# Side-chain changes in a minibinder against a Sorangium lipoprotein domain

The target is a type VI lipoprotein IgE-like C-terminal domain-containing protein from Sorangium: MKRPALRAVLGVSLGVAVVGCGSAQRQIQLTIRPSTDMNESRSCYVLARAIDDKAFATESYDDVAAKAMAPDESVLSSIAVLPGVEQKVTLPVPEKGRIAVYALYRQPADDSWRLLLLATPPEKMELRLMRARMCWASEDRSRGAAGACGTGGEGRR

The starting binder has 81 residues: MNRYERILSKLPREKVEEFLKVYQEQLELIEKTGLEKKNEKYLPYFVEIHNWVEPDSDPGYPSIDEVKKAIKIVKDFLEKQ

In silico complex, binder last:
């Protein structure tokens, strides 16, 4: 499928400039599936940021919560998620750093309120937001991201 | 200092004042109509009340008491700064 026609009108130096594997901005689609008891049945901030591993590891919950209330340049998307209401969000893949996703639960059960995606994330991901924890659904046969839904066994730490 | 106050301390003062204005507008709406009705324009602004302001309430828009509590917390915060 060729798409140079719309671009050629803008005086592109020739149709030969069609680059099949350009560095055009890549995007991913997140599907956010909250349960009806998500966040004790209350709205929850969900934040997506472009950051590096160091910032992800060192920032506190309160630091991130402040960015939900007052977004800075790192914020790719900030939305209020309603219990039981699915949303889809399209995010640009940053050229520098990685996408981090945060669910700012009222009382997070553990560290699963945040997730750092791979530098080359899947084009489509599904996040499940449960009562007090977030996980991503493992519908992709290529496993590997921490925090996949349903990976913990009963009686394990 | 509770978590809400700690989060407020990380915001520019202008942003804290903006949230206060939104809360005051919601309080006026409730008092004028007698109803804790949805105002879809402001729904995203109230997530922090449900998350970080006590007491907890049922889902939806904050009650008049929760809005009043949020206003008091923010006003007290701004006076101390």
């Amino acid at each position: 499928m060729k798409r140079p026609a719309l671009r050629a009108v803008l005086g592109v130096s020739l149709g030969v400039a069609v680059v099949g594997c350009g560095s055009a901005q890549r995007q991913i689609q997140l599907t956010i599936r909250p349960s009806t008891d998500m966040n004790e049945s209350r709205s929850c901030y969900v934040l997506a940021r472009a950051i590096d591993d160091k910032a992800f590891a060192t920032e506190s919950y309160d630091d991130v919560a402040a960015k939900a209330m007052a977004p800075d340049e790192s914020v790719l998307s900030s939305i209020a998620v309603l219990p039981g209401v699915e949303q889809k969000v399209t995010l640009p893949v940053p050229e520098k750093g990685r996408i981090a996703v945060y669910a700012l639960y009222r009382q997070p059960a553990d560290d699963s309120w945040r997730l750092l995606l791979l530098a080359t994330p899947p084009e489509k991901m599904e996040l499940r937001l449960m009562r007090a924890r977030m996980c991503w659904a493992s519908e992709d046969r290529s496993r590997g991201a921490a925090g996949a839904c349903g990976t913990g066994g009963e009686g394990r730490r | 200092m509770n978590r809400y106050e700690r989060i407020l301390s990380k915001l520019p003062r202008e942003k804290v004042e903006e949230f206060l204005k939104v809360y005051q507008e919601q309080l006026e709406l409730i008092e004028k109509t007698g109803l804790e009705k949805k105002n879809e324009k402001y729904l995203p602004y109230f997530v922090e009340i449900h998350n970080w302001v006590e007491p907890d309430s049922d889902p939806g828009y904050p009650s008049i008491d929760e809005v009043k509590k949020a206003i008091k917390i923010v006003k007290d915060f701004l006076e101390k700064q």

The target's site combines a helical face (Y61, D62, D63, A65, A66, M69), a stretch running from loop into strand (N39 to Y45), and a loop bearing L104 and R106. All structures and outcomes here are computed from models of the interface, not measured. Each step applies its changes to the running best, which begins as the starting binder, and is compared with it.

## Step 1: N39→P/H50→E

Binder N39 has no steady target contact, while H50 rests against target R42 and forms a backbone hydrogen bond to R106. The pair scores above the start and becomes the running best. The binder shifts, E50 hydrogen-bonds to the backbone and side chain of target S43, and binder N51 trades the backbone of L104 for that of S43. This network plausibly explains the gain, though P39, still without a contact, may contribute.

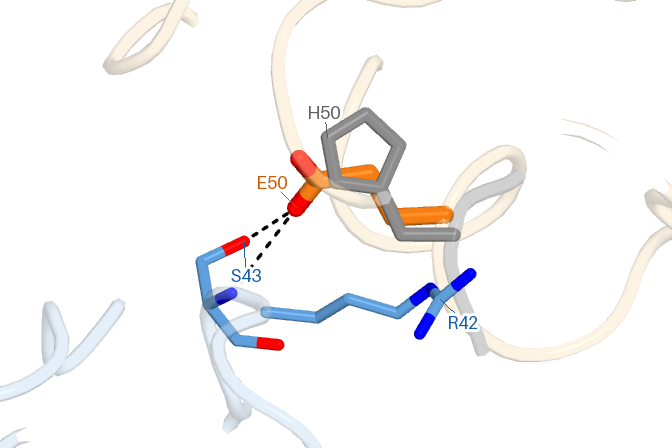
H50→E beside target R42 and S43, with the old side chain gray, the new one orange and target residues blue. Dashes in these pictures mark polar contacts in a single prediction; the text goes by what most predictions agree on, which may be fewer bonds.

## Step 2: I49→V/D58→P

I49, in the third helix, makes no lasting target contact, and loop residue D58 only grazes target R42. The calculation favors the pair, and both changes are carried forward. The contacts stay the same and do not explain the gain; proline may stiffen the loop.

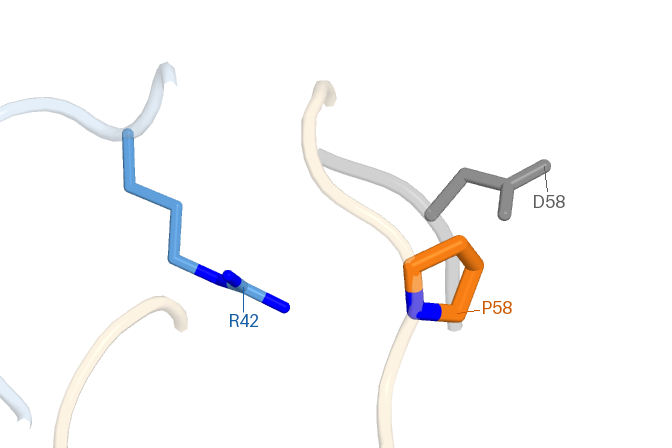
D58→P beside target R42.

## Step 3: E48→L/P59→I

E48 hydrogen-bonds to target Y45 and lies against M69, while P59 rests on target S41 and R42. The result is a large predicted loss. L48 touches Y45 and M69 without the hydrogen bond, I59 leaves the target, and binder E50 and N51 lose their bonds to S43. Disruption of that network is a likely cost, attributable to either change.

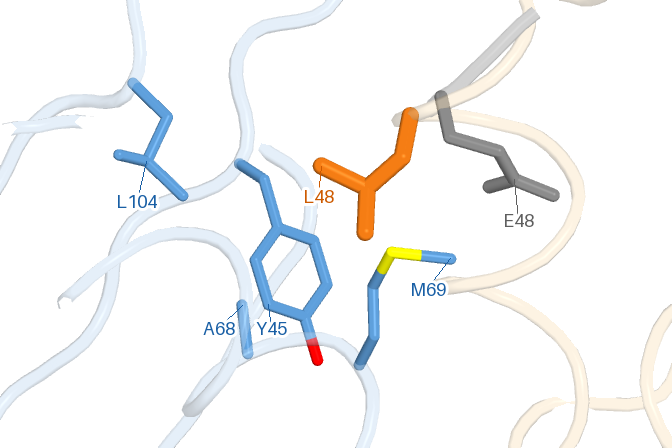
E48→L among target Y45, A68, M69 and L104.

## Step 4: P55→E/P59→M

Both prolines lie in the loop after the third helix, P55 making a backbone hydrogen bond to target R106 and P59 contacting S41 and R42. This variant scores far below the running best. E55 keeps the backbone bond, but M59 retains only S41, and binder N51 switches from target S43 to L104. Removing both prolines may leave the loop less well ordered.

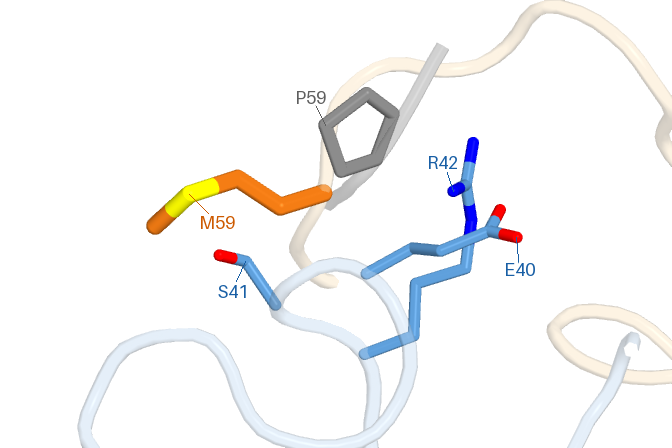
P59→M near target E40, S41 and R42.

## Step 5: R3→Y/F19→T

R3, in the first helix, lies against target Y61 and forms a salt bridge with D62; F19, in the second, covers target M69. The calculation strongly disfavors the pair. The binder shifts, with Y3 hydrogen-bonding to Y61 and touching R106, while T19 hardly reaches M69. The new contacts apparently cannot replace the salt bridge and the aromatic cover.

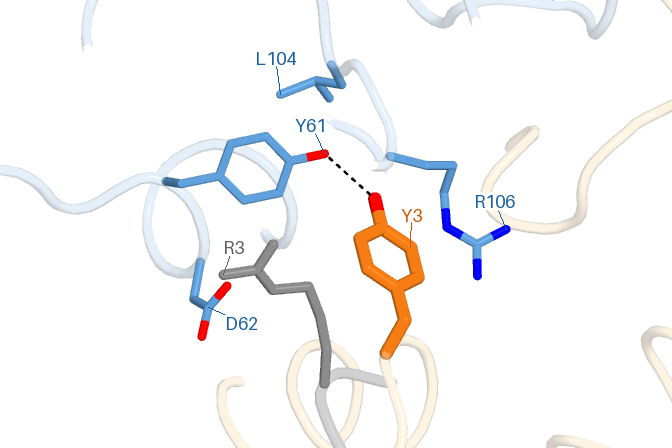
R3→Y among target Y61, D62, L104 and R106.

## Step 6: K10→L/S57→G

K10 contacts target D62, D63 and A66, forming a salt bridge with D63, and S57 has a backbone hydrogen bond to target R42. The variant scores about level with the running best and is not kept. L10 still touches D62 and A66, while G57 only brushes R42. The lost salt bridge and hydrogen bond seem dispensable, unless the changes offset each other.

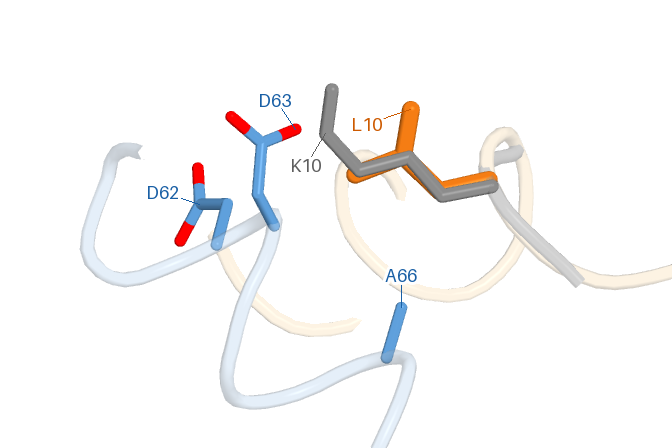
K10→L beside target D62, D63 and A66.

## Step 7: Y4→A/N51→D

Y4 rests on target M69. N51 hydrogen-bonds to target N39 and the S43 backbone and lies against R106. A large predicted loss follows. Neither new residue holds a contact, and in the shifted pose binder V47 leaves target S43 to Y45. Aspartate lacks asparagine's hydrogen-bond donor, a plausible cause alongside the missing tyrosine ring.

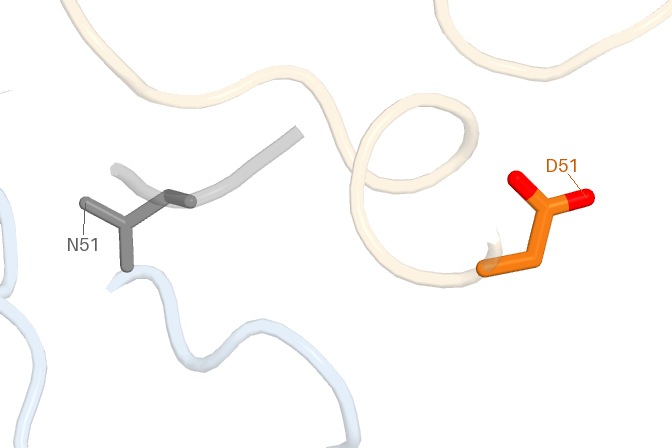
N51→D, with the old binder laid onto the new pose and no target residue close enough to draw.

## Step 8: F19→K/E50→W

F19 contacts target M69, and E50 hydrogen-bonds to target S43. The pair falls far below the running best. K19 still reaches M69 and W50 lies against R42 and S43, but neither position 50 nor binder N51 now bonds to S43. Bulk seems a poor substitute for those bonds, and lysine a poor partner for nonpolar methionine.

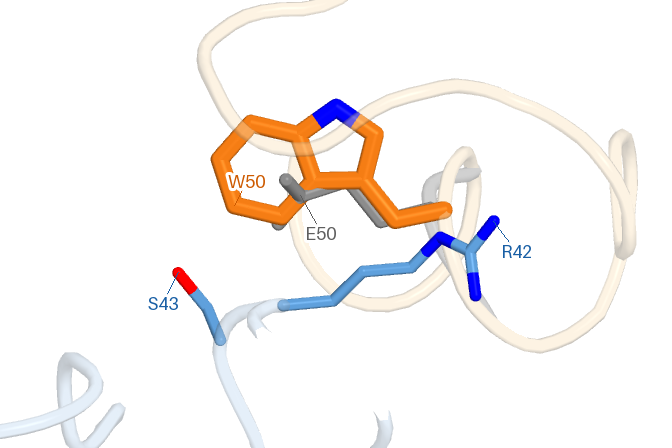
E50→W beside target R42 and S43.

## Step 9: R6→K/G60→L

R6 forms a salt bridge with target D62, and loop residue G60 lightly touches target S41. The calculation disfavors the pair. K6 preserves the bridge and L60 has no steady contact, so the contacts explain little. The loop may need glycine's backbone freedom, or lysine may pair less well than arginine.

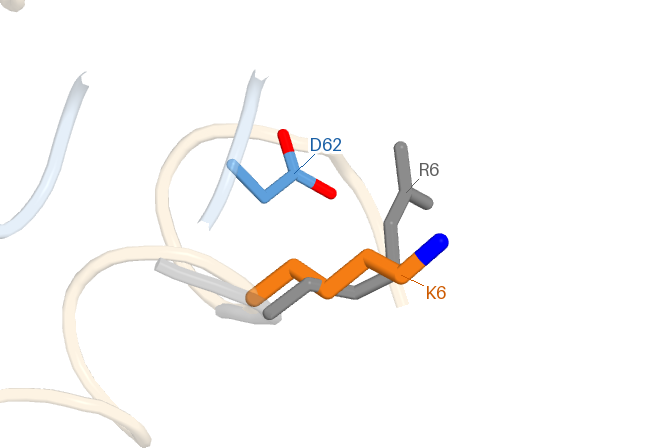
R6→K beside target D62.

## Step 10: Q26→R/E48→M

Q26, in the second helix, has no steady target contact; E48 bonds to target Y45 and touches M69. The predicted loss is large. R26 gains no contact, while M48 lies against Y45, A68 and M69. Binder W52 loses Y45, V47 loses C44 and E50 loses the S43 backbone. As in step 3, a bulky nonpolar residue at 48 may displace its neighbors.

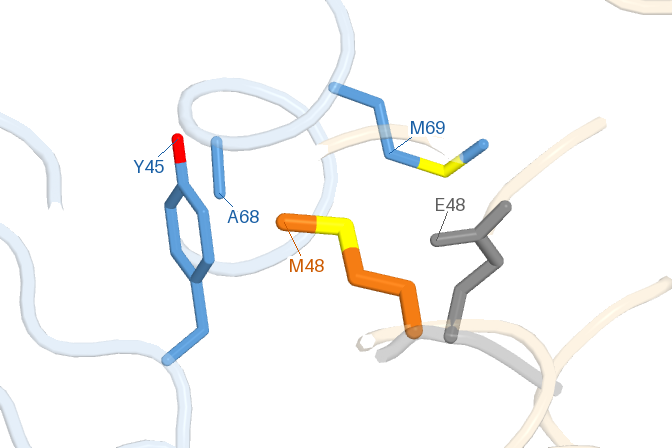
E48→M among target Y45, A68 and M69.

## Step 11: P12→F/W52→I

Loop residue P12 just reaches target A70. W52 nestles among target Y45, Y61, A65 and M69 and hydrogen-bonds to Y61. The variant scores far below the running best. No reliable pose emerges, so new contacts cannot be assigned. Isoleucine can neither span the tryptophan's space nor donate its hydrogen bond, though F12 may share the blame.

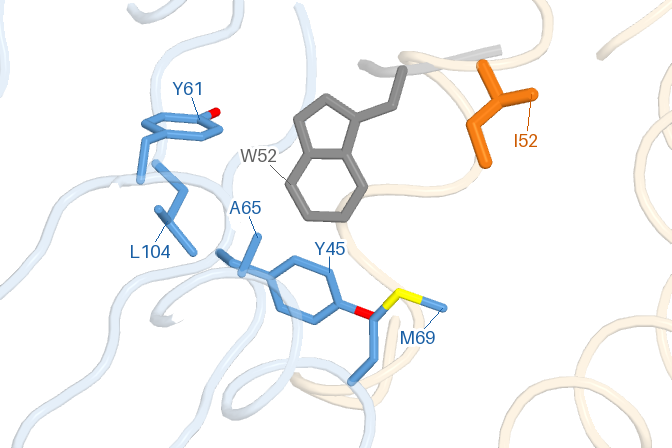
W52→I, laid onto the earlier design's pose, among target Y45, Y61, A65, M69 and L104.

## Step 12: R6→E/V47→R

R6 pairs with target D62, and V47 sits against target S43, C44 and Y45. These changes are strongly disfavored, and the model cannot place the binder with confidence. Glutamate would be expected to repel D62, and arginine to crowd the strand; either could be enough.

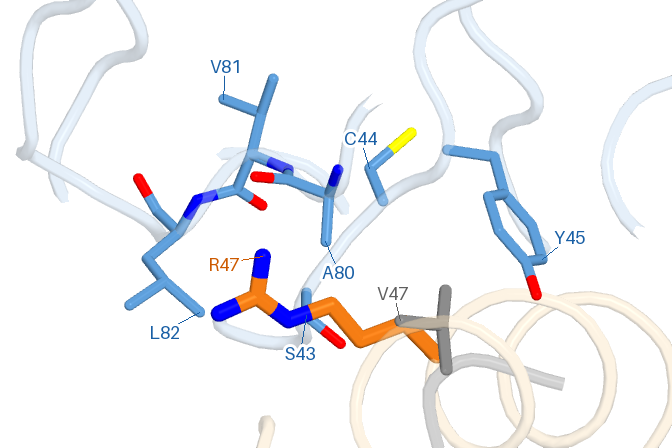
V47→R, laid onto the earlier design's pose, near target S43 to Y45 and A80 to L82.

## Step 13: K15→Q/E48→D

K15, in the second helix, touches target A70, and E48 contacts target Y45 and M69. The outcome is a large predicted loss, with the binder's position left uncertain. Aspartate may hold its charge near M69 while falling short of Y45, but no dependable contacts test this, and Q15 is not separated from it.

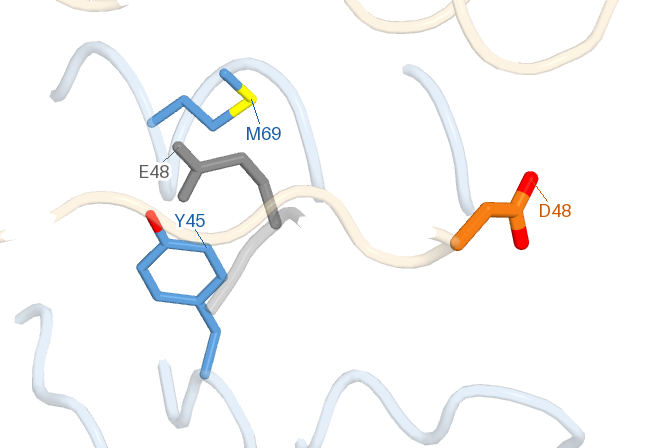
E48→D, laid onto the earlier design's pose, beside target Y45 and M69.

## Step 14: L11→Y/E50→D

L11, between the first two helices, lies on target A66 and M69, while E50 bonds to target S43. The pair scores far lower and yields no trustworthy complex. Tyrosine may be too large for the leucine's place, and aspartate too short to reach S43.

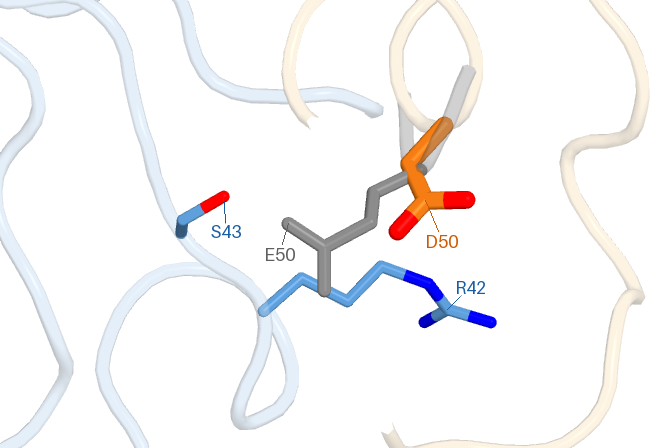
E50→D, laid onto the earlier design's pose, beside target R42 and S43.

## Step 15: R6→A/W52→Q

R6 supplies a salt bridge to target D62, and W52 fills the space among target Y45, Y61, A65 and M69. The calculation gives a loss. A6 only skims D62 and Q52 only skims Y61, while binder E48 and N51 lose their bonds to Y45 and S43. The pose survives here, but the missing ring and charge probably both matter.

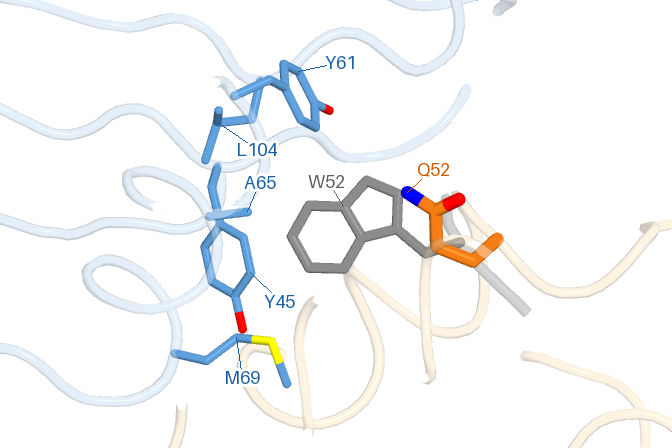
W52→Q among target Y45, Y61, A65, M69 and L104.

## Step 16: R6→T/N51→H

R6 pairs with target D62, and N51 links target N39 and S43 while touching R106. The variant is heavily disfavored. T6 touches D62 without a salt bridge, H51 retains only R106, and binder W52 loses its bond to Y61. Together with step 7, this suggests a need for asparagine's compact amide, although neither step isolates it.

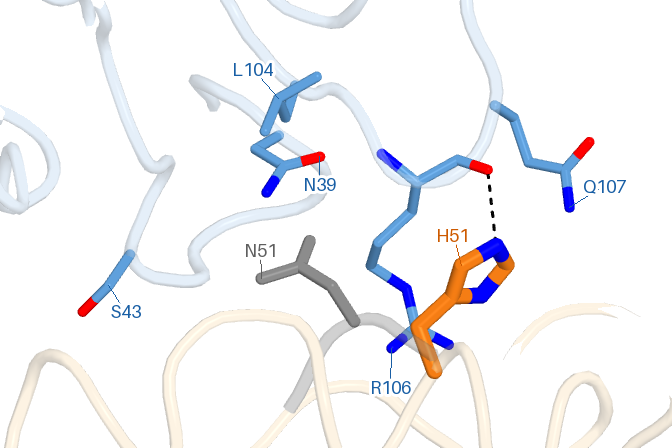
N51→H among target N39, S43, L104, R106 and Q107.

## Step 17: E48→A/P59→V

E48 hydrogen-bonds to target Y45 and touches M69, and P59 rests on target S41 and R42. The pair brings a predicted gain and becomes the running best. A48 only grazes Y45 and M69, so the glutamate's bond is not essential, and V59 keeps both contacts, unlike isoleucine or methionine. Alanine may remove a partly buried charge without crowding its neighbors, but the credit cannot be divided.

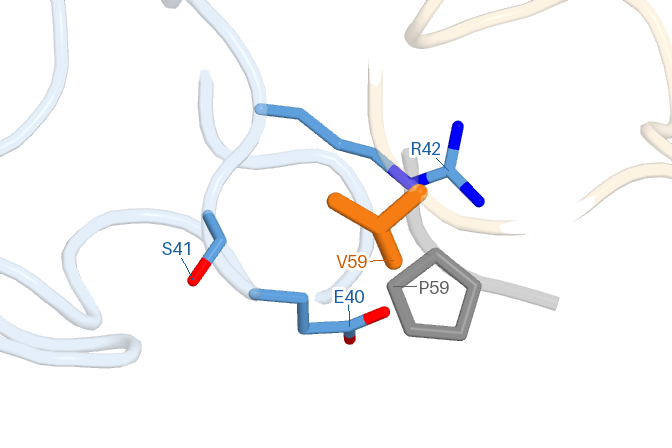
P59→V near target E40, S41 and R42.

## Step 18: L8→F/E40→M

L8, in the first helix, only brushes target M69, and binder E40, in the third, has no steady contact. The variant scores far below the running best. F8 now presses on M69 and M40 gains nothing, while binder Y4 loses M69 and E50 loses a bond to target S43. The added ring may compete for an already covered surface.

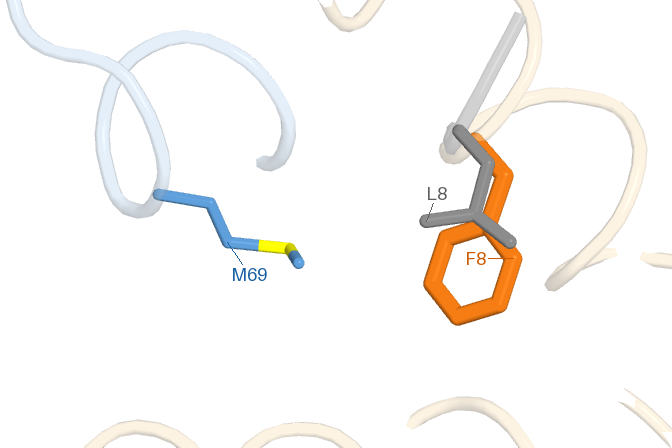
L8→F beside target M69.

## Step 19: K15→R/V47→I

K15 touches target A70, and V47 now contacts target S43, C44, Y45 and A80. The calculation disfavors the pair. R15 hydrogen-bonds to the M69 backbone and I47 keeps the valine's partners, but binder E50 loses a bond to S43. Either larger residue might nudge the helices enough to cause this.

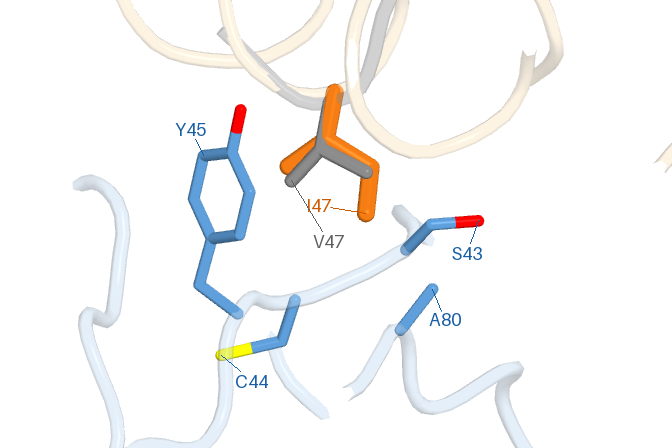
V47→I among target S43, C44, Y45 and A80.

## The final design

The best design overall comes from step 17 and carries N39→P/E48→A/I49→V/H50→E/D58→P/P59→V. It scores far above the start, with a confidently predicted interface.

Its sequence is: MNRYERILSKLPREKVEEFLKVYQEQLELIEKTGLEKKPEKYLPYFVAVENWVEPDSPVGYPSIDEVKKAIKIVKDFLEKQ

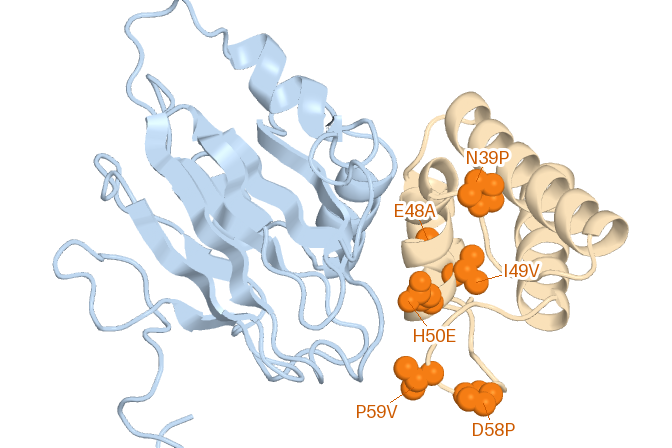
The final complex, with the target pale blue, the binder pale orange and side chains that differ from the start as orange spheres.

## What the predictions favor

Every step pairs its changes, so preferences at single positions are inferences. The binder's third helix carries much of the modelled interface. The predictions favor tryptophan at 52 among target Y45, Y61, A65 and M69, valine at 47 against the strand, and alanine at 48. They also favor glutamate at 50 and asparagine at 51, which hydrogen-bond around target S43; several losses coincide with damage to this network.

On the target's helical face, binder R3 and R6 supply positive charge to D62, while Y4, I7, L11 and F19 provide nonpolar cover across A65, A66 and M69. The salt bridge from binder K10 to D63 appears less important. In the loop after the third helix, a compact nonpolar residue at 59 suits target S41 and R42.

The calculations disfavor variants with leucine, methionine or aspartate at 48, larger residues at 47, longer ones at 59, or replacements for R6, E50, N51 or W52. Extra bulk around target M69 also accompanies predicted losses, even when it adds contacts.